The surface that the binder covers on this target, an RH1 domain-containing protein from Bilateria, is mostly helical, with nonpolar side chains lying among charged and polar ones. The binder is a 91-residue minibinder with two helices.

Target sequence, possibly one domain of the protein: MELEDGVVYQDDPGTSAMMSERVSGLAGSIYREFERLISKYDEDVVKELMPLVVAVLENLESVFAENQEHEVELELLKEDNEQLITQYEREKALRKQAEEPHATAVIPSREARAAS

Starting binder: MTIREQIAAAKRAVAAGTAAFNRHMDRIIELKKKRGGSPDIEAQIRRSLDAGRDAWFAAFFASILTRALQRQEERERRARERFGEGGRRNR

Co-folded model of the target and the binder:
């Protein structure tokens, strides 16, 4: 199932943000097949299957959404790590400057980052 | 409206959509017993199929919303636990 009409130029009121286009497309495709089954066979089978399909698709979307949250958290941790490294290098430079006889320390990395 | 209240409302929407879907399927079963008697029966079956689709999607979207709200509630709970004491790794 490919991303199609739901991914381009749509308003983003939160419902789209809470569900992937892939899961939505699968749900639509599955229902079309169920309509074919209803036209040929007993509707009782479809009534029993629909709740199970909803549960499967719900769990699939939940796993996908959790993975997206993990990717965001991973990126934030990478940013925190970069900032800690920068702070460490600045403190290291400050300590080195304080050990010199004429310590006129200019530590630009910390001051340059104050804008953030 | 609290996130717990939103979750409860979403769960009620799941139940309502599911019940509506089942009613439309039951309606189609009864309409199929009347085939051949009235030319309007096929149109009524089509309308019940369309209403069942709408009810099913309503329940499906409400289920997705319920899980999204539950994830949000859990994130907020974890954040309160982190900031309540020594855990300071935040973004």
């Amino acid at each position: 199932m490919e991303l199609e009409d739901g991914v381009v130029y749509q308003d983003d009121p939160g419902t789209s943000a809470m569900m992937s286009e892939r899961v939505s497309g699968l749900a639509g495709s599955i229902y079309r097949e169920f309509e074919r089954l209803i036209s040929k066979y007993d509707e009782d089978v479809v009534k029993e299957l629909m709740p199970l399909v909803v549960a499967v698709l719900e769990n699939l979307e939940s796993v996908f959404a959790e993975n997206q949250e993990h990717e965001v958290e991973l990126e934030l941790l990478k940013e925190d790590n970069e900032q800690l490294i920068t702070q460490y290098e600045r403190e290291k430079a400050l300590r080195k400057q304080a050990e010199e006889p004429h310590a006129t320390a200019v530590i630009p990395s910390r001051e340059a980052r104050a804008a953030s | 409206m609290t996130i717990r209240e939103q979750i409860a409302a979403a769960k009620r929407a799941v139940a309502a959509g599911t019940a509506a879907f089942n009613r439309h399927m039951d309606r189609i079963i009864e309409l199929k017993k009347k085939r051949g008697g009235s030319p309007d029966i096929e149109a009524q079956i089509r309308r019940s199929l369309d209403a069942g689709r709408d009810a099913w999607f309503a329940a499906f979207f409400a289920s997705i919303l319920t899980r999204a709200l539950q994830r949000q509630e859990e994130r907020e709970r974890r954040a309160r636990e982190r900031f309540g004491e020594g855990g300071r790794r935040n973004r």

All structures and effects on binding here are computed, not measured. Each design makes one swap in the baseline, the best binder up to that point.

## Design 1: R75A

Q: What happens when R75A trims an arginine in the binder's second helix to alanine?

A: The design ranks about the same, and the starting binder remains the baseline. Neither version can be placed reliably on the target, so contacts cannot explain the result.

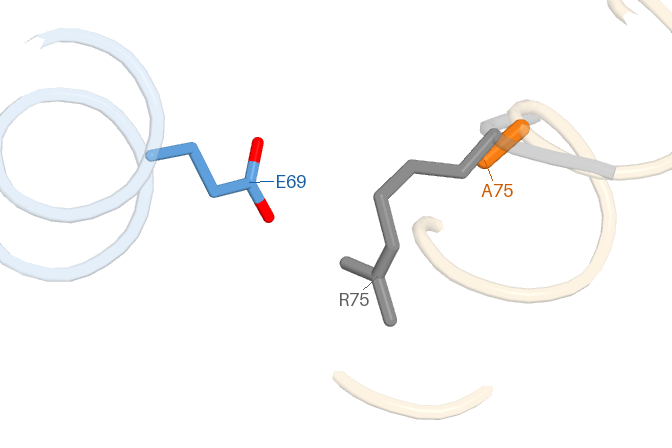
R75A with target E69, showing the old side chain in gray, the new one in orange and the target residue in blue. Throughout, dashed lines are the polar contacts of just the one model drawn; some don't hold up in repeat predictions, and the text doesn't count them.

## Design 2: W56V

Q: How does W56V, tryptophan to valine in the second helix, fare?

A: It gives a poorer predicted binder and is dropped. The placement is again uncertain for both versions. Valine offers far less nonpolar surface than tryptophan, so lost packing is a plausible cause, though only an inference.

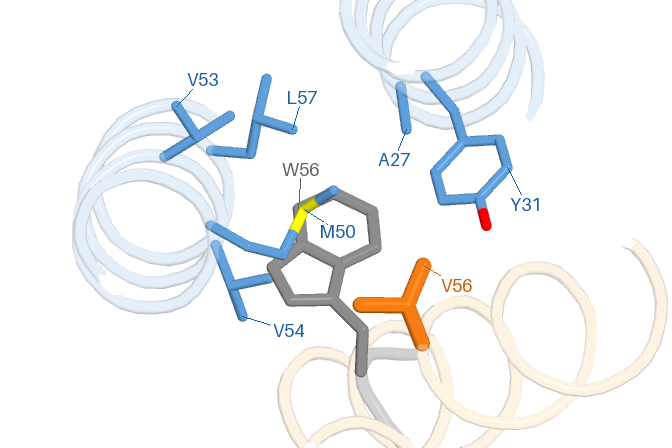
W56V amid target A27, Y31, M50, V53, V54 and L57.

## Design 3: F61E

Q: F61E replaces a second-helix phenylalanine with glutamate. What follows?

A: The design is predicted to bind more tightly and becomes the baseline. The binder now has a credible position on the target, with its E61 against target M19, a loop residue. The old contacts are unknown, but this site may suit a flexible polar chain better than an aromatic ring.

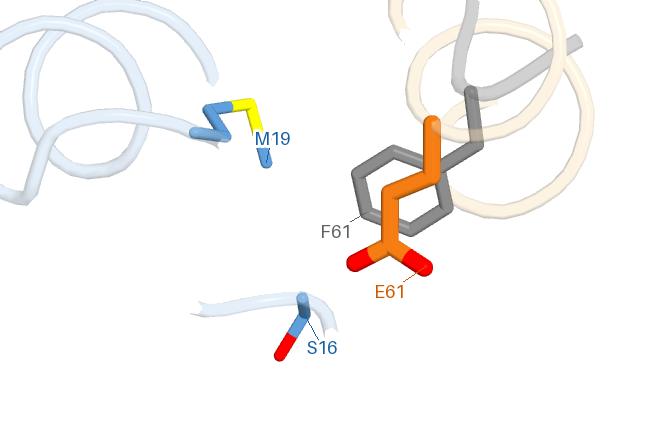
F61E beside target S16 and M19.

## Design 4: I29R

Q: What does I29R, isoleucine to arginine in the first helix, do?

A: It ranks far better and joins F61E in the baseline. Isoleucine lay against target E43, offering nothing to its charge. Arginine forms salt bridges with target D42, E43 and D44, despite the like charge of target K47 nearby. Binder T18, F21 and N22 also gain packing against target M50, V46 and K47, respectively. A polar partner for the acidic patch probably helps seat the whole helix.

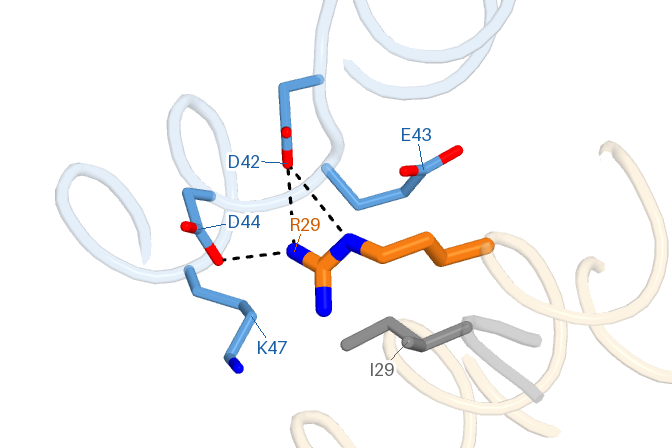
I29R with target D42, E43, D44 and K47.

## Design 5: M25A

Q: Where does M25A, methionine to alanine one turn earlier, leave the binder?

A: It is predicted to bind more weakly, so methionine stays. That long side chain nestles among target I38, E43, V46 and K47, whereas alanine only grazes E43 and K47. Neighbouring contacts shift too: binder F21 trades target V46 for Y31, and binder T18 and I28 lose packing. Alanine seems too small to fill the space.

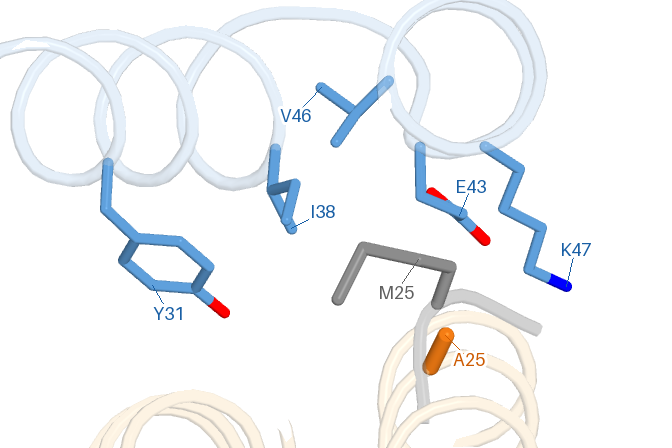
M25A among target Y31, I38, E43, V46 and K47.

## Design 6: F21V

Q: And F21V, which exchanges a first-helix ring for valine?

A: The swap is predicted to be harmless, but is not kept. Phenylalanine touches target V46 and M50, while valine retains only M50. Other contacts rearrange, with binder I64 gaining target E58. A smaller nonpolar group appears sufficient here.

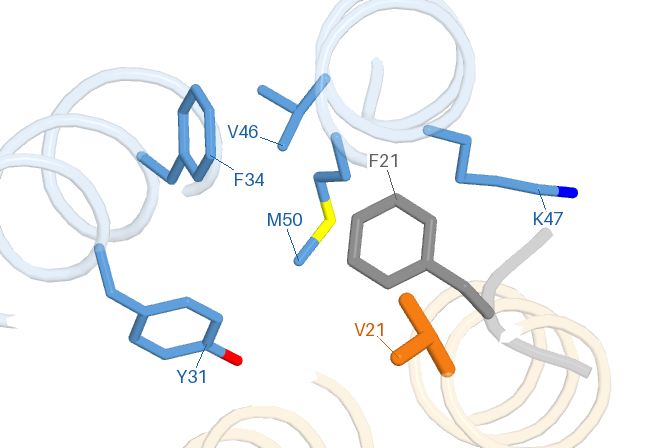
F21V near target Y31, F34, V46, K47 and M50.

## Design 7: R89V

Q: What comes of R89V, arginine to valine near the binder's C-terminus?

A: The ranking hardly moves, and the baseline stands. Neither residue makes a lasting contact with the target, which probably explains the indifference.

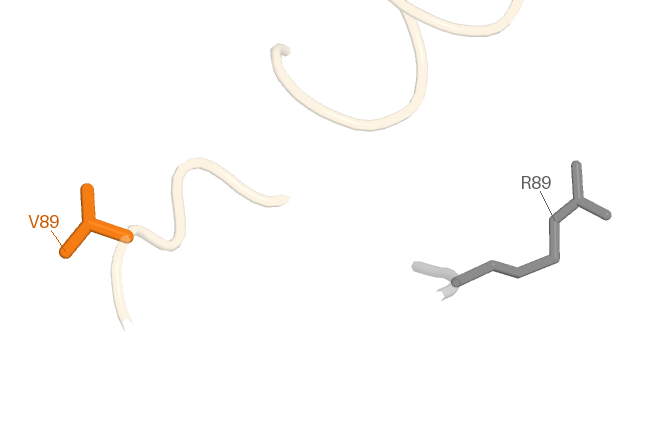
R89V, with the old binder overlaid on the new pose and no target residue near enough to draw.

## Design 8: F57M

Q: How does the binder respond to F57M, phenylalanine to methionine in the second helix?

A: It ranks worse, and the swap is discarded. The ring covers target A27 and G28, while methionine reaches only A27. Hydrogen bonds also vanish, from binder W56 to the target A27 backbone and from binder S63 to target E58. Alanine and glycine leave a flat patch on a helix, which a broad ring may cover better than a flexible chain.

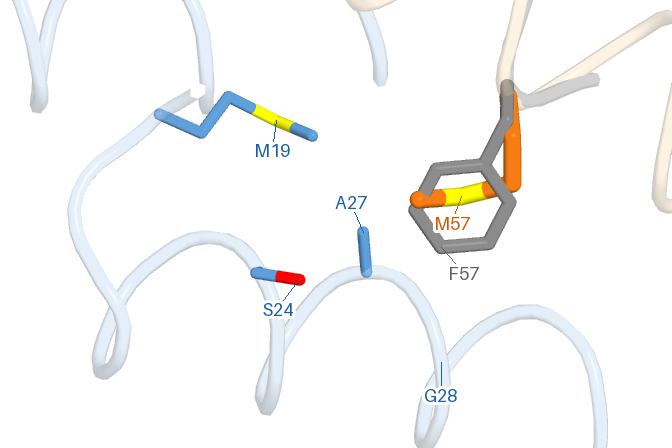
F57M with target M19, S24, A27 and G28.

## Design 9: G52W

Q: G52W puts tryptophan in place of a second-helix glycine. With what result?

A: The swap is predicted to be harmful, so glycine remains. Glycine just brushes target Y31, and tryptophan presses against Y31, F34, I38 and M50. However, binder T18, F21 and I28 lose their respective packing on target M50, V46 and E43. The added bulk seems to compete with the binder's own first helix for this surface.

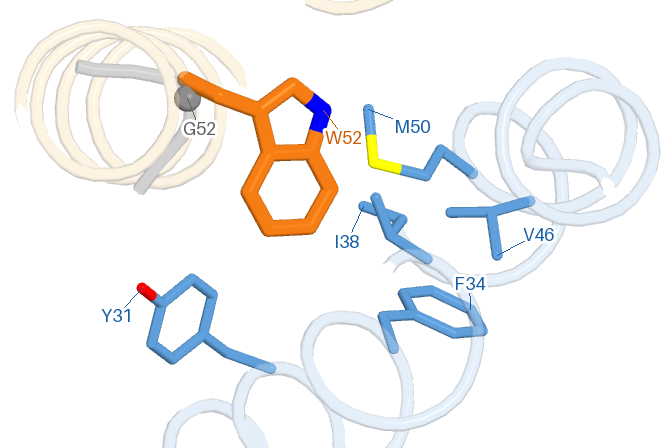
G52W among target Y31, F34, I38, V46 and M50.

## Design 10: F60V

Q: What about F60V, phenylalanine to valine in the second helix?

A: This is a better predicted binder, and the swap is carried forward with F61E and I29R. Phenylalanine contacted target V23, A27 and L57; valine keeps L57 and picks up M19. Binder I64 now reaches target M18, and binder F21 reaches target F34. The smaller side chain may let the surrounding surfaces settle together.

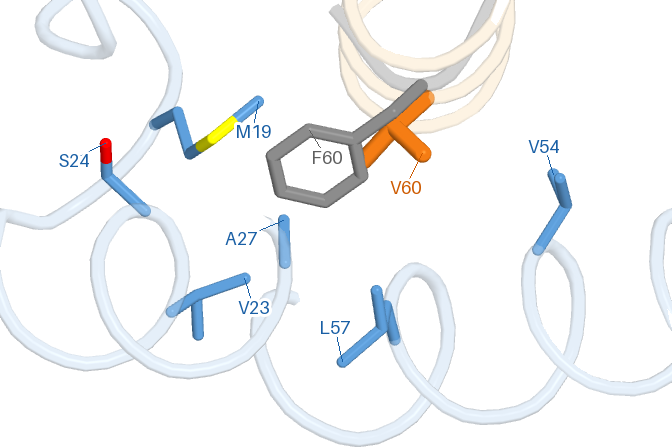
F60V near target M19, V23, A27 and L57.

## Design 11: E61K

Q: What is the effect of E61K, which reverses a charge in the second helix?

A: Predicted binding is about the same, and glutamate stays. Lysine keeps the contact with target M19 and adds target T15. Since either charge serves, the gain from F61E probably came from replacing the ring with a long polar chain.

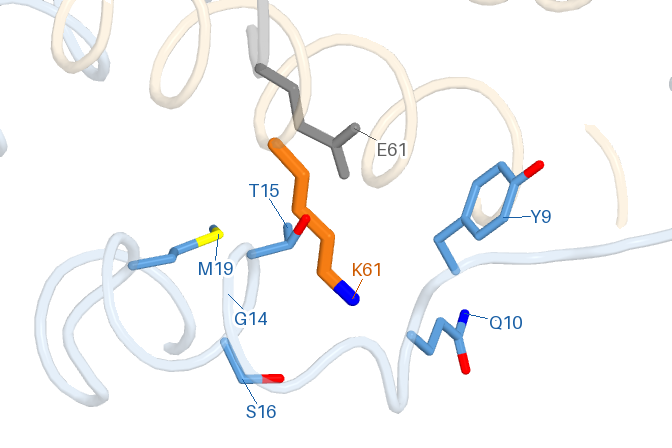
E61K with target residues including T15, S16 and M19.

## Design 12: R29K

Q: How does R29K, arginine to lysine in the first helix, compare?

A: It ranks level with the baseline, which is retained. Lysine preserves the salt bridges to target D42 and D44 but loses the one to E43. That particular pairing appears dispensable.

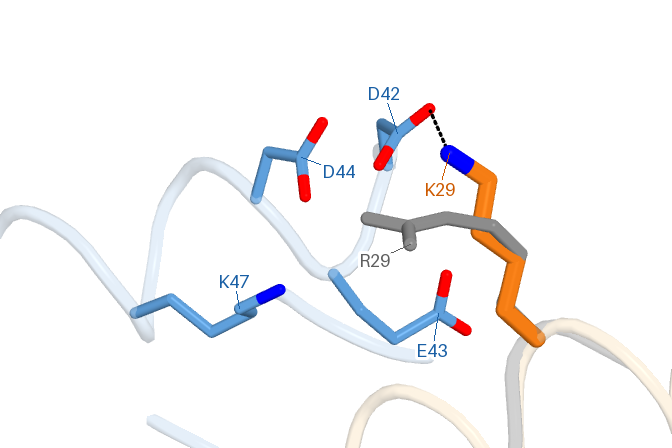
R29K beside target D42, E43, D44 and K47.

## Design 13: N22L

Q: N22L turns a first-helix asparagine into leucine. What changes?

A: Predicted binding changes little, and asparagine is kept. Both side chains rest on target K47. Some contacts elsewhere lapse, including binder M25 with target V46, without evident cost. Extra nonpolar character seems to earn nothing here.

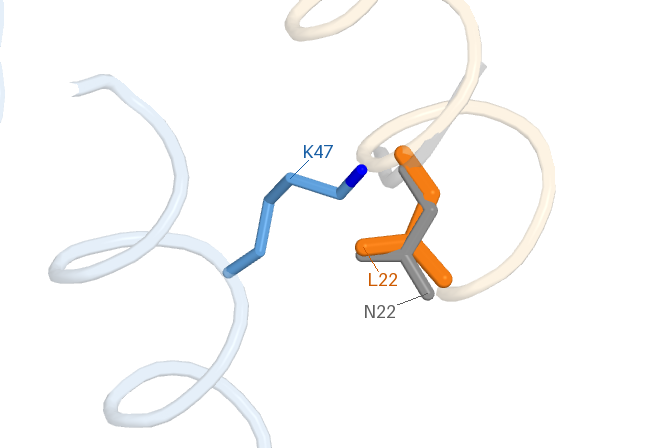
N22L next to target K47.

## Design 14: I28N

Q: Where does I28N, isoleucine to asparagine in the first helix, rank?

A: It roughly ties with the baseline and is not adopted. Packing against target E43 gives way to a hydrogen bond with it, while binder M25 and K32 lose their packing on target I38. The gains and losses may cancel.

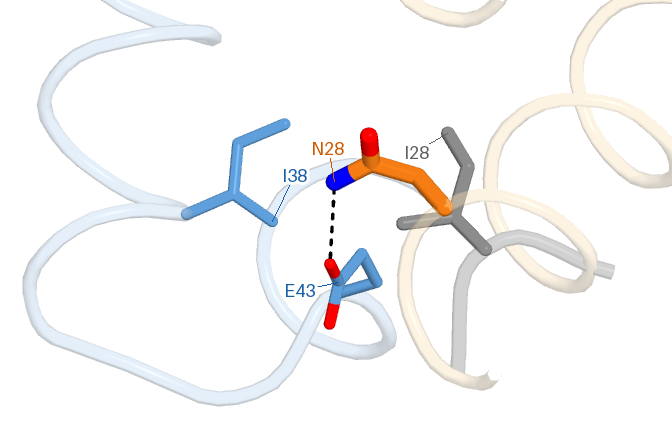
I28N with target I38 and E43.

## Design 15: M25H

Q: What happens with M25H, methionine to histidine in the first helix?

A: The swap is predicted to be neutral, leaving the baseline unchanged. Histidine keeps target E43 and V46, gives up I38 and K47, and both packs against and hydrogen-bonds to Y31. Taken with M25A, this suggests that filling the site matters more than having methionine itself.

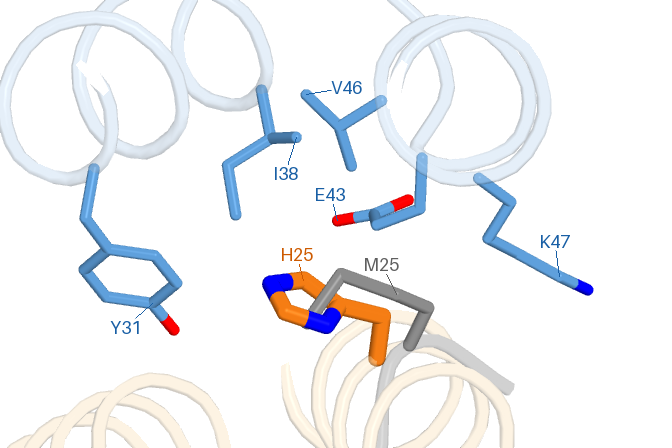
M25H amid target Y31, I38, E43, V46 and K47.

## Design 16: R29H

Q: And R29H, which gives that helix a histidine in place of arginine?

A: The design ranks about the same, so arginine remains. The salt bridges are replaced by a hydrogen bond to target E43, and the like-charge encounter with target K47 disappears. Histidine is mostly uncharged at neutral pH, so what it shares with arginine and lysine may be the ability to donate hydrogen bonds, which isoleucine's side chain lacks.

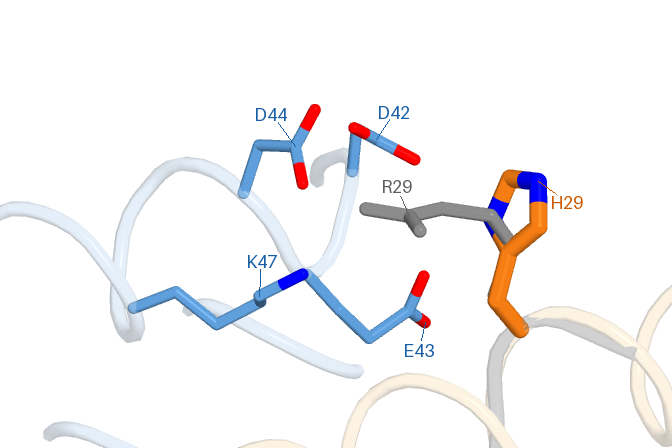
R29H near target D42, E43, D44 and K47.

## Design 17: N22E

Q: How does N22E, asparagine to glutamate in the first helix, fare?

A: It is predicted to bind about as tightly as the baseline and is not kept. Like asparagine, glutamate leans on target K47, but no salt bridge appears. Neighbouring opposite charges do not necessarily pair.

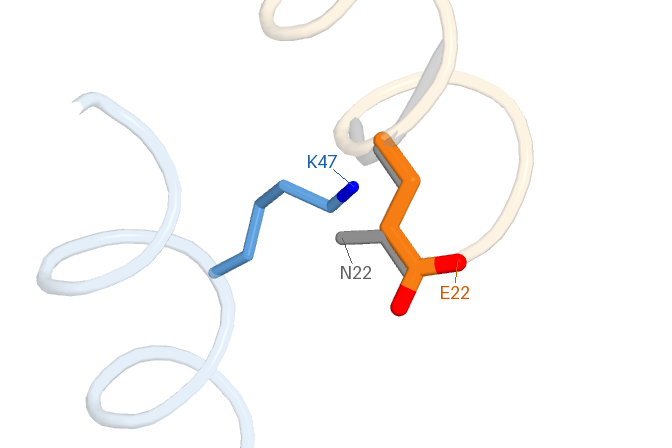
N22E beside target K47.

## What the target wants

The best design of the series carries I29R, F60V and F61E. It ranks far better than the start, and its interface is modelled with confidence.

Its sequence: MTIREQIAAAKRAVAAGTAAFNRHMDRIRELKKKRGGSPDIEAQIRRSLDAGRDAWFAAVEASILTRALQRQEERERRARERFGEGGRRNR

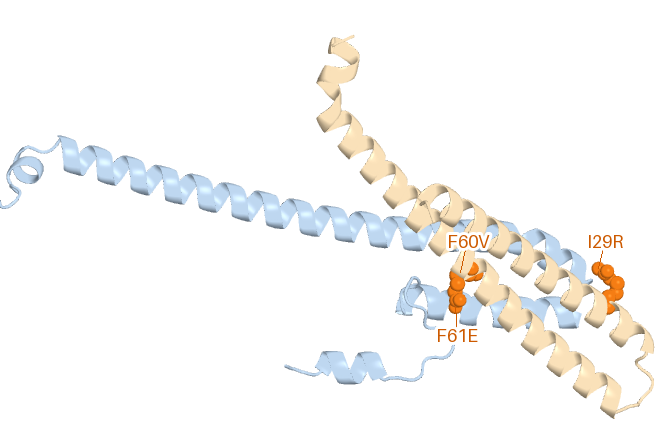
The whole final complex, with the target in pale blue, the binder in pale orange and the side chains changed by I29R, F60V and F61E as orange spheres.

On the binder's first helix, the predictions favor a hydrogen-bond donor at position 29, facing target D42, E43 and D44; arginine, lysine and histidine all serve. Position 25 needs enough bulk to reach target V46, as methionine or histidine provides. Positions 21, 22 and 28 tolerate the alternatives tried.

On the second helix, they favor tryptophan at 56, which in the final model spreads across a largely nonpolar target surface including Y31, F34, M50 and L57, and phenylalanine at 57, over target A27 and G28. Near target M19, a compact nonpolar residue suits position 60, and a long polar one of either charge suits 61. Binder D26, K32, R46 and R67 add salt bridges whose importance is untested.

The predictions argue against isoleucine facing the acidic patch, against shrinking binder positions 25 or 56, and against methionine at 57. They also disfavor large rings at 52, 60 and 61, even where a ring touches more of the target.